Client: The target is TnpV protein from Desulfitobacteriaceae: MKKHIADKKSGISYTRNGDYHISGLDSQKQEYEIRRFGREHLQYLKENQPMMYTEFLLSGRINAYLHEVDIKAMEMINRLVREYSLQQGVTEQLKAKNQMEWVGRMNNIRNAVEEVVRNEITS

The starting nanobody, numbered sequentially along its chain, is: QVQLQESGGGVVGPGGSLRLACAFSGRTFSKYSMAWFRQTPGEERDFVAAIYVLLGISSYGDFVEGRFTITRDNAKNTVNLQMNFLKPEDTADYYCAASRGIFFLMSRGYWGQGTQVTVSS

Backbone model:
């Protein structure tokens, strides 16, 4: 059973009232808008809130909801990375003086922020 | 059990200032991130400001534009929002929130009952 593979490419099927509808091409366009955080939240819903998941799936709102989760997660990450890097002194001056240190510290900041956001959407 | 009580709302003219306070009742205040949100009728709650204990930082909604300052007093178990240069667009119910997380999913926090801020000439 290849559930992980299906989860990476799907498992999102939707119907749109109006100018377009679900198809192979539409599914690929919609999958482009569901990223890591949306996929992780989807897995959390399936495993921990199956009735909510089923309601979203049957009402056709699951993809729109997961897209909003991805958008809001990225906005939160960008905001928190900006604020945390400023507080930590990870500045353009540091980048000019010691680019390797800047990259390392920025990666640590992004990882810390992403872990905090991921915890929120998976627990 | 966590309980939050806001105070300090009121009516002020454009350009005026108000200081909101949020009293936290419960154990382990120092482990909670604290935030302010606001809401106008018929709209979703807007993020105003937060102090995130997990990262040790403060963050503000873009519309704040440097006009508000969130501060935390662990000795008094309070969080304050100093609001300066108030505009009519700042009129809303202001809610205090507490969470062990980052307020990404609204259902994961504790919320006060709100305090009304009205900015009118």
């Amino acid at each position: 059973m290849k559930k992980h593979i299906a989860d990476k490419k799907s498992g999102i099927s939707y119907t749109r009232n109006g100018d377009y509808h679900i198809s192979g091409l539409d599914s690929q366009k919609q999958e482009y808008e569901i990223r890591r955080f949306g996929r992780e939240h989807l897995q959390y819903l399936k495993e921990n809130q199956p009735m909510m998941y089923t309601e979203f799936l049957l009402s056709g709102r699951i993809n729109a909801y997961l897209h909003e989760v991805d958008i809001k997660a990225m906005e939160m990450i960008n905001r928190l990375v900006r604020e945390y890097s400023l507080q930590q002194g990870v500045t353009e001056q540091l980048k000019a003086k010691n680019q390797m240190e800047w990259v390392g510290r920025m990666n640590n900041i992004r990882n810390a922020v992403e872990e905090v956001v991921r915890n929120e959407i998976t627990s | 059990q966590v309980q939050l009580q806001e105070s300090g709302g009121g009516v002020v003219g454009p350009g005026g200032s108000l200081r909101l306070a949020c009293a936290f009742s419960g154990r382990t205040f120092s482990k909670y991130s604290m935030a302010w949100f606001r809401q106008t009728p018929g709209e979703e709650r807007d993020f105003v400001a937060a102090i995130y204990v997990l990262l040790g930082i403060s963050s503000y909604g873009d519309f704040v534009e440097g006009r508000f300052t969130i501060t935390r007093d662990n000795a008094k178990n309070t969080v304050n929002l100093q609001m300066n240069f108030l505009k009519p667009e700042d009129t809303a119910d202001y809610y205090c929130a507490a969470s062990r997380g980052i307020f990404f999913l609204m259902s994961r926090g504790y919320w006060g009952q709100g305090t009304q801020v009205t900015v009118s000439s």

Consultant: All structures and binding outcomes here are computed predictions rather than measurements.

Client: Give me a call on serine 58 to asparagine with phenylalanine 104 to glutamate: keep, cut, or indifferent?

Consultant: Cut; predicted binding worsens sharply, with no reliable pose. Ser58 only grazes the target, but Phe104 in CDR3 rests against the target's Val69, Ala73 and Ile121. A charge probably suits that greasy patch poorly.

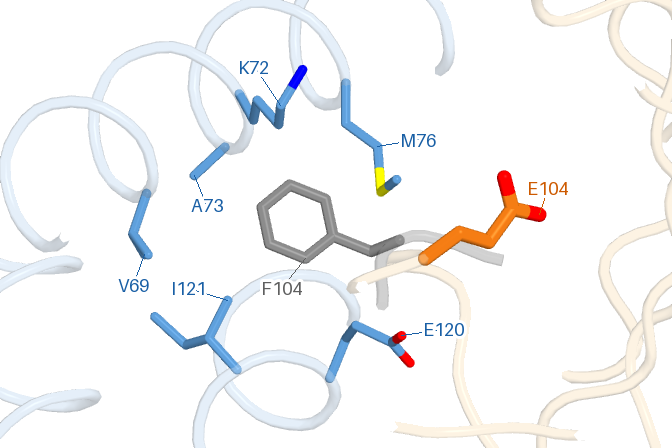
Phenylalanine 104 to glutamate near Val69, Ala73 and Ile121, with the old side chain gray, the new orange and the target's residues blue. Dashes in these pictures mark polar contacts in a single prediction; the text follows the consensus of the predictions, so the two can differ.

Client: Is the variant with isoleucine 102 to phenylalanine and arginine 108 to tyrosine going to bind worse?

Consultant: Yes, far worse in the prediction, which finds no convincing pose. Ile102 sits against the target's Met76, Val116 and Val117, where a ring may be too bulky. Tyrosine also lacks the charged group of Arg108, which hydrogen-bonds to the target's Tyr44 and backbone.

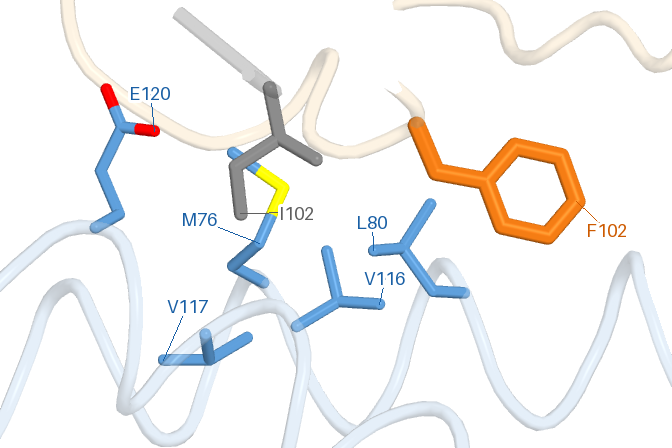
Isoleucine 102 to phenylalanine, overlaid on the earlier pose near Met76, Val116 and Val117.

Client: Do leucine 54 to phenylalanine and isoleucine 102 to valine reduce affinity?

Consultant: No, they raise predicted affinity, making this the running best. Phe54 in CDR2 keeps leucine's contact with the target's Val116. Val102 adds the target's Leu80, and neighboring Phe103 gains a backbone hydrogen bond to the target's Glu120. The smaller valine may help the loop settle, though either edit could be responsible.

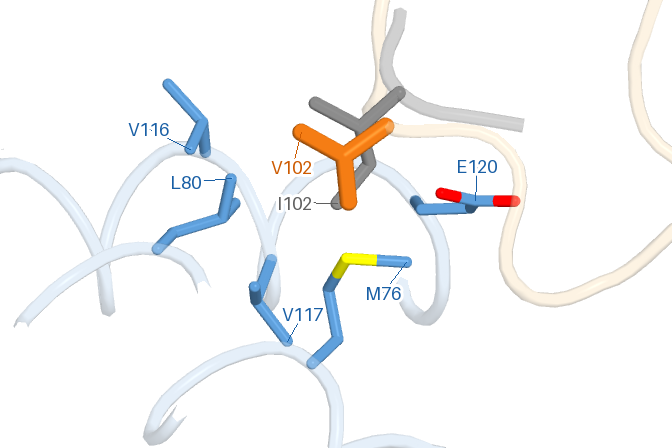
Isoleucine 102 to valine beside Met76, Leu80 and Val116.

Client: Your call on isoleucine 57 to serine with serine 59 to glutamate?

Consultant: Cut; modelled binding falls steeply, leaving no dependable pose. In CDR2, Ile57 lies against the target's Glu83, Tyr84 and Gln87, while Ser59 hydrogen-bonds to its Arg79 and Glu83. Serine offers little packing surface, and glutamate may repel Glu83.

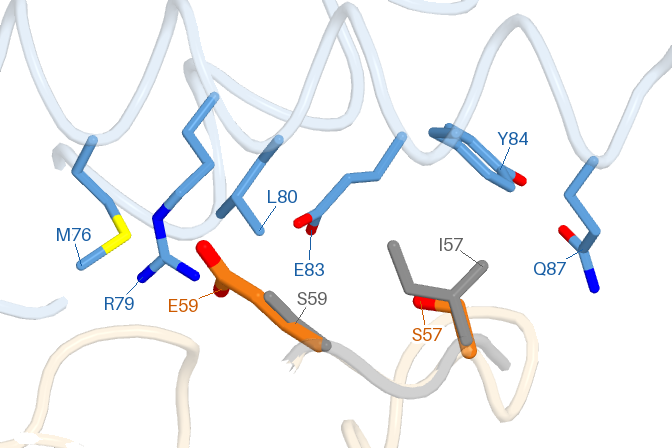
Isoleucine 57 to serine and serine 59 to glutamate, overlaid on the earlier pose near Arg79, Glu83 and Tyr84.

Client: Will isoleucine 57 to threonine with arginine 108 to asparagine bind worse?

Consultant: Yes, much worse by prediction, without a credible pose. Threonine branches like isoleucine but offers the target's Tyr84 less hydrocarbon. Asparagine may be too short for Arg108's hydrogen bond to the backbone of the target's Ser123.

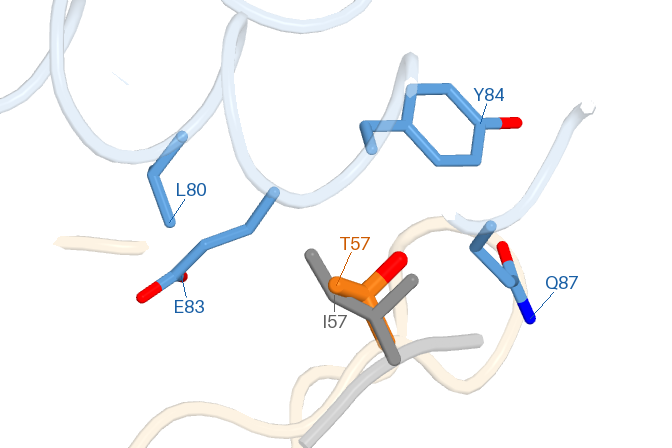
Isoleucine 57 to threonine, overlaid on the earlier pose near Glu83, Tyr84 and Gln87.

Client: Do serine 59 to lysine and glycine 101 to tyrosine lower affinity?

Consultant: Yes, predicted affinity drops greatly, and no clear pose emerges. Lysine would put a positive charge by the target's Arg79, serine's former partner. Gly101 just brushes the target's Glu120, and a ring there might crowd CDR3.

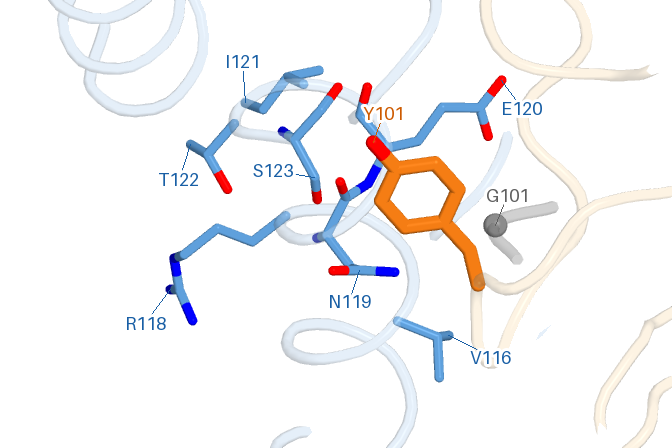
Glycine 101 to tyrosine, overlaid on the earlier pose near Asn119 and Glu120.

Client: Keep or cut phenylalanine 104 to histidine with arginine 108 to histidine?

Consultant: Cut; expected binding is far weaker, and the pose is uncertain. Histidine is more polar than Phe104, which covers the target's Ala73, Met76, Val117 and Ile121. At 108, it may not reach the target's Ser123 backbone.

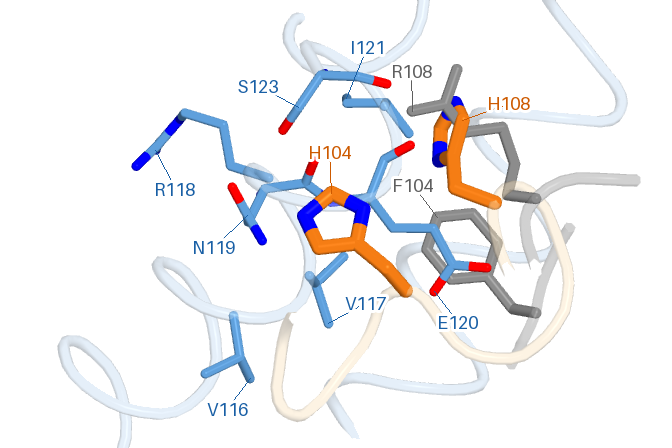
Phenylalanine 104 and arginine 108 to histidine, overlaid on the earlier pose near Val117, Ile121 and Ser123.

Client: Does the variant with leucine 55 to glutamate and isoleucine 57 to leucine bind worse?

Consultant: No, it is predicted to bind better and becomes the running best. Leu55 touched the target's Tyr84 and Ala112; Glu55 still lies against Tyr84, now hydrogen-bonds to it, and bonds through its backbone to the target's Gln87. Leu57 retains isoleucine's partners. The pose shifts, bringing Phe54 onto the target's Tyr84, Ala112 and Val113, although Ser59 loses a hydrogen bond and CDR3 some packing.

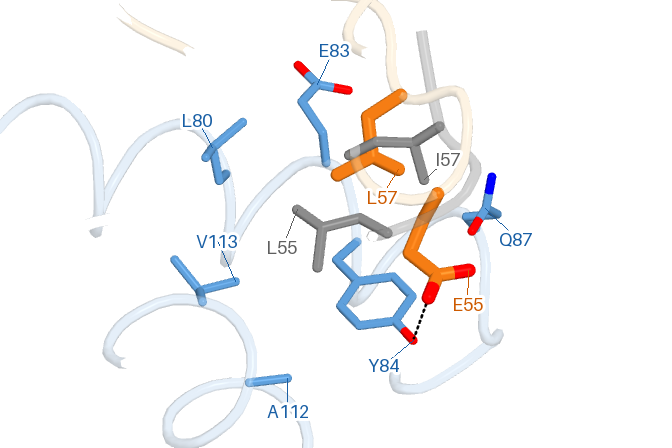
Leucine 55 to glutamate and isoleucine 57 to leucine beside Glu83, Tyr84 and Gln87.

Client: Do leucine 57 to asparagine and valine 102 to isoleucine reduce affinity?

Consultant: Yes, computed affinity plunges, with no trustworthy pose. The starting design accommodates Ile102, so I suspect the polar asparagine, which replaces leucine's packing against the target's Tyr84.

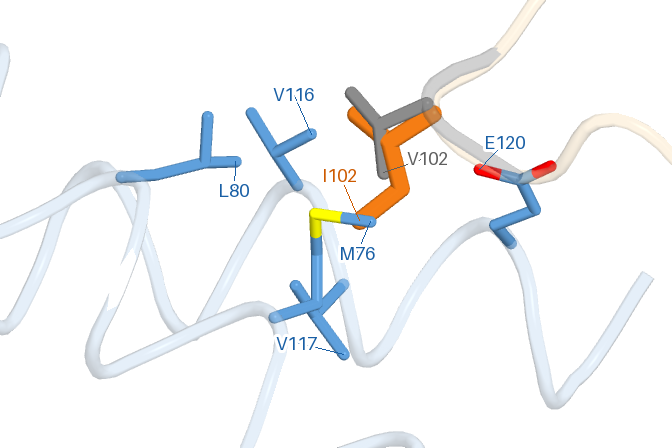
Valine 102 to isoleucine, overlaid on the earlier pose near Met76 and Leu80.

Client: What's the call on serine 58 to phenylalanine with phenylalanine 103 to tyrosine?

Consultant: Cut; predicted binding worsens greatly. Phe58 gains contact with the target's Gln87, but Tyr103 loses phenylalanine's contacts with its Lys72 and Val117. The binder shifts and Glu55 leaves the target's Tyr84. Those losses may outweigh the new hydrogen bonds from Ser59 and Ser99.

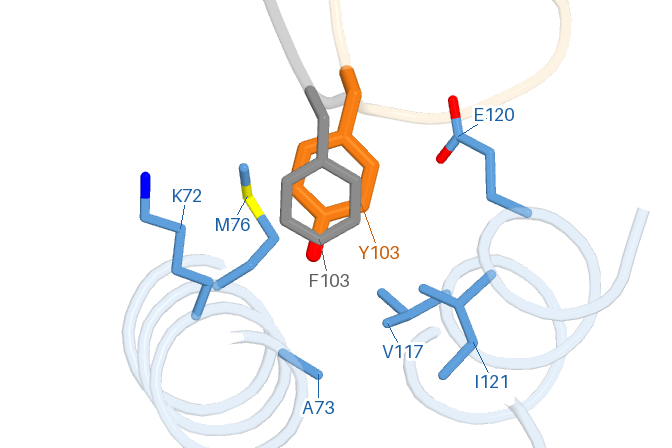
Phenylalanine 103 to tyrosine near Lys72, Met76 and Val117.

Client: Will serine 58 to histidine with serine 59 to threonine bind worse?

Consultant: Yes, far worse, as modelled. Ser59 nestled against the target's Arg79 and Glu83, whereas both new residues only skim the surface. The pose moves and Glu55 loses the target's Tyr84 and Gln87, suggesting that this stretch has little room for larger side chains.

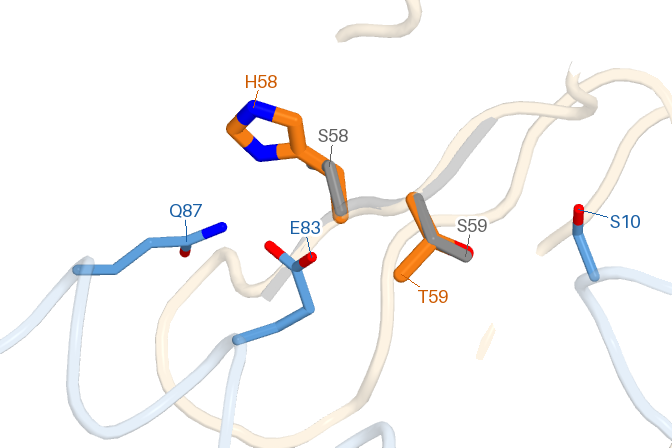
Serine 58 to histidine and serine 59 to threonine near Glu83 and Gln87, with the old binder overlaid on the new pose.

Client: Do tyrosine 52 to phenylalanine and phenylalanine 103 to leucine reduce affinity?

Consultant: No, they raise predicted affinity, giving a new running best. Without the hydroxyl, residue 52 touches the target's Met76 as well as Leu80. Leu103 gives up the target's Lys72 and Val117 but holds Met76 and Glu120. In the shifted pose, Ser59 hydrogen-bonds to the target's Arg79 and Glu83, and Tyr60's backbone to Arg79. Trimming both residues may allow a closer fit.

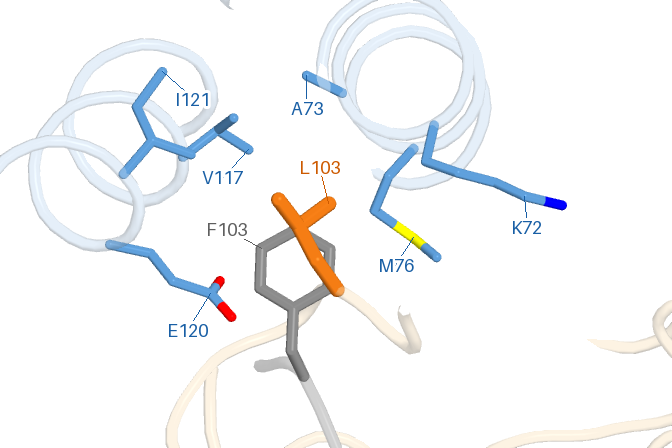
Phenylalanine 103 to leucine beside Met76 and Glu120.

Client: Keep or cut phenylalanine 52 to tyrosine with arginine 108 to lysine?

Consultant: Cut; predicted binding weakens severely. Tyr52 keeps the same partners. Arg108, however, had come to hydrogen-bond to the target's Gln49 and Tyr65 and rest against its Met52, while lysine hardly reaches the target. Glu55 and Ser59 also lose hydrogen bonds. Positive charge alone seems insufficient at 108.

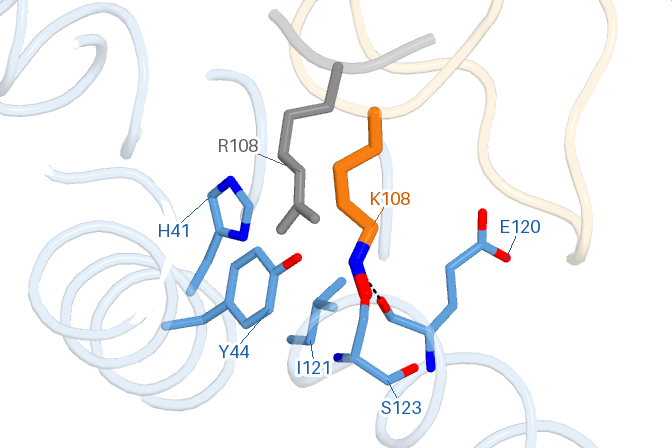
Arginine 108 to lysine near His41, Tyr44 and Ser123, with the old binder overlaid on the new pose.

Client: Is leucine 57 to glutamate with serine 107 to tyrosine going to bind worse?

Consultant: Yes, much worse by computation, with no settled pose. Glu57 would bring like charge beside the target's Glu83. Ser107 hydrogen-bonds to the target's Glu68 and touches its Tyr65, a site possibly too tight for a ring.

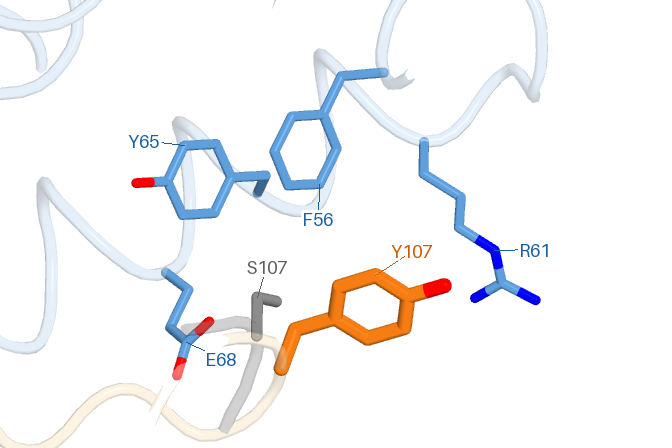
Serine 107 to tyrosine, overlaid on the earlier pose near Tyr65 and Glu68.

Client: Do serine 99 to arginine and leucine 103 to phenylalanine lower affinity?

Consultant: Yes, expected affinity falls heavily, and no firm pose remains. Ser99 hydrogen-bonds to the target's Glu120, and arginine may be too long despite its complementary charge. Phe103 fits earlier designs, though it may suit this pose less well.

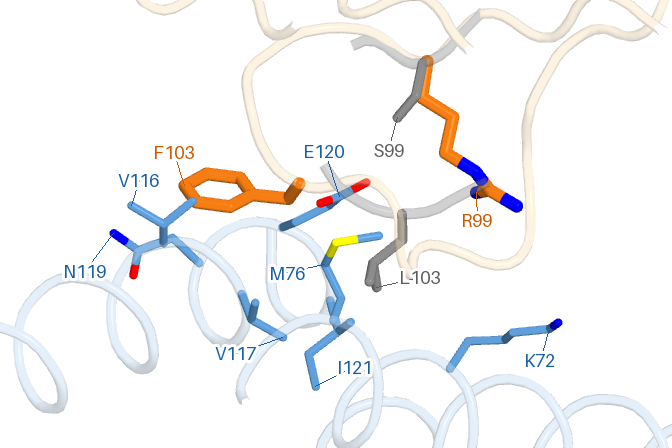
Serine 99 to arginine and leucine 103 to phenylalanine, overlaid on the earlier pose near Met76 and Glu120.

Client: Your call on leucine 57 to isoleucine with leucine 103 to isoleucine?

Consultant: Indifferent; predicted binding is about flat, so the running best stands. Ile57 trades the target's Gln87 for Leu80, and Ile103 trades its Met76 for Lys72 and Ala73, keeping the backbone bond to Glu120. Similar hydrophobic side chains appear to make comparable contacts.

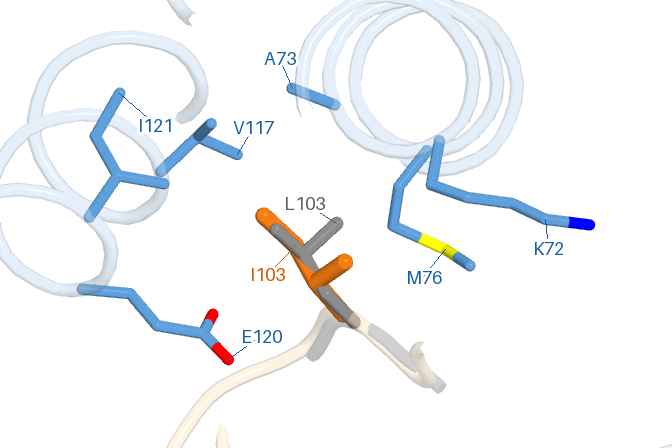
Leucine 103 to isoleucine near Lys72, Ala73 and Glu120.

Client: Which design comes out best, and what does this target want?

Consultant: The best carries Phe52, Phe54, Glu55, Leu57, Val102 and Leu103, and is predicted to bind far better than the start, with a confident interface: QVQLQESGGGVVGPGGSLRLACAFSGRTFSKYSMAWFRQTPGEERDFVAAIFVFEGLSSYGDFVEGRFTITRDNAKNTVNLQMNFLKPEDTADYYCAASRGVLFLMSRGYWGQGTQVTVSS

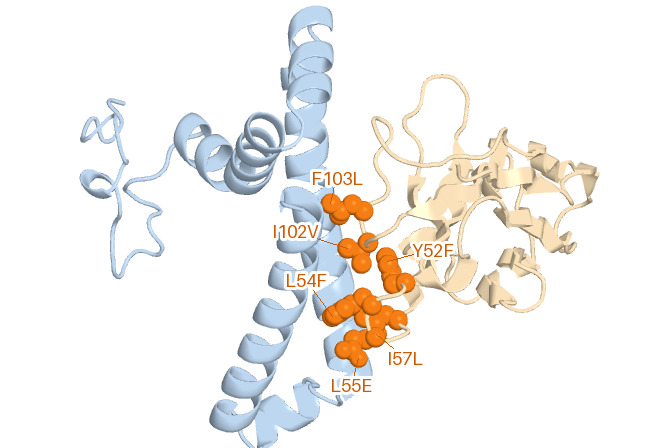
The final complex, with the target pale blue, the binder pale orange and side chains changed from the start as orange spheres.

Consultant: Every variant pairs two edits, so individual preferences are inferences. The predictions favor hydrophobic side chains on the target's helices: phenylalanine at 52 against Met76 and Leu80, phenylalanine at 54 against Tyr84, Val113 and Val116, and leucine or isoleucine at 57 by Tyr84. In CDR3, they favor valine at 102 and leucine or isoleucine at 103, both with backbone bonds to the target's Glu120.

Around that core, they favor hydrogen-bonding partners: Glu55 for the target's Tyr84, Ser59 for its Arg79 and Glu83, Ser99 for Glu120, Ser107 for Glu68, and Arg108 for Gln49 and Tyr65.

They disfavor polar residues at 57, replacing Arg108, and added bulk at 58, 59, 99, 101, 102 or 107. Polar replacements at 104 also fare poorly, although Phe104 is not among the final design's main contacts.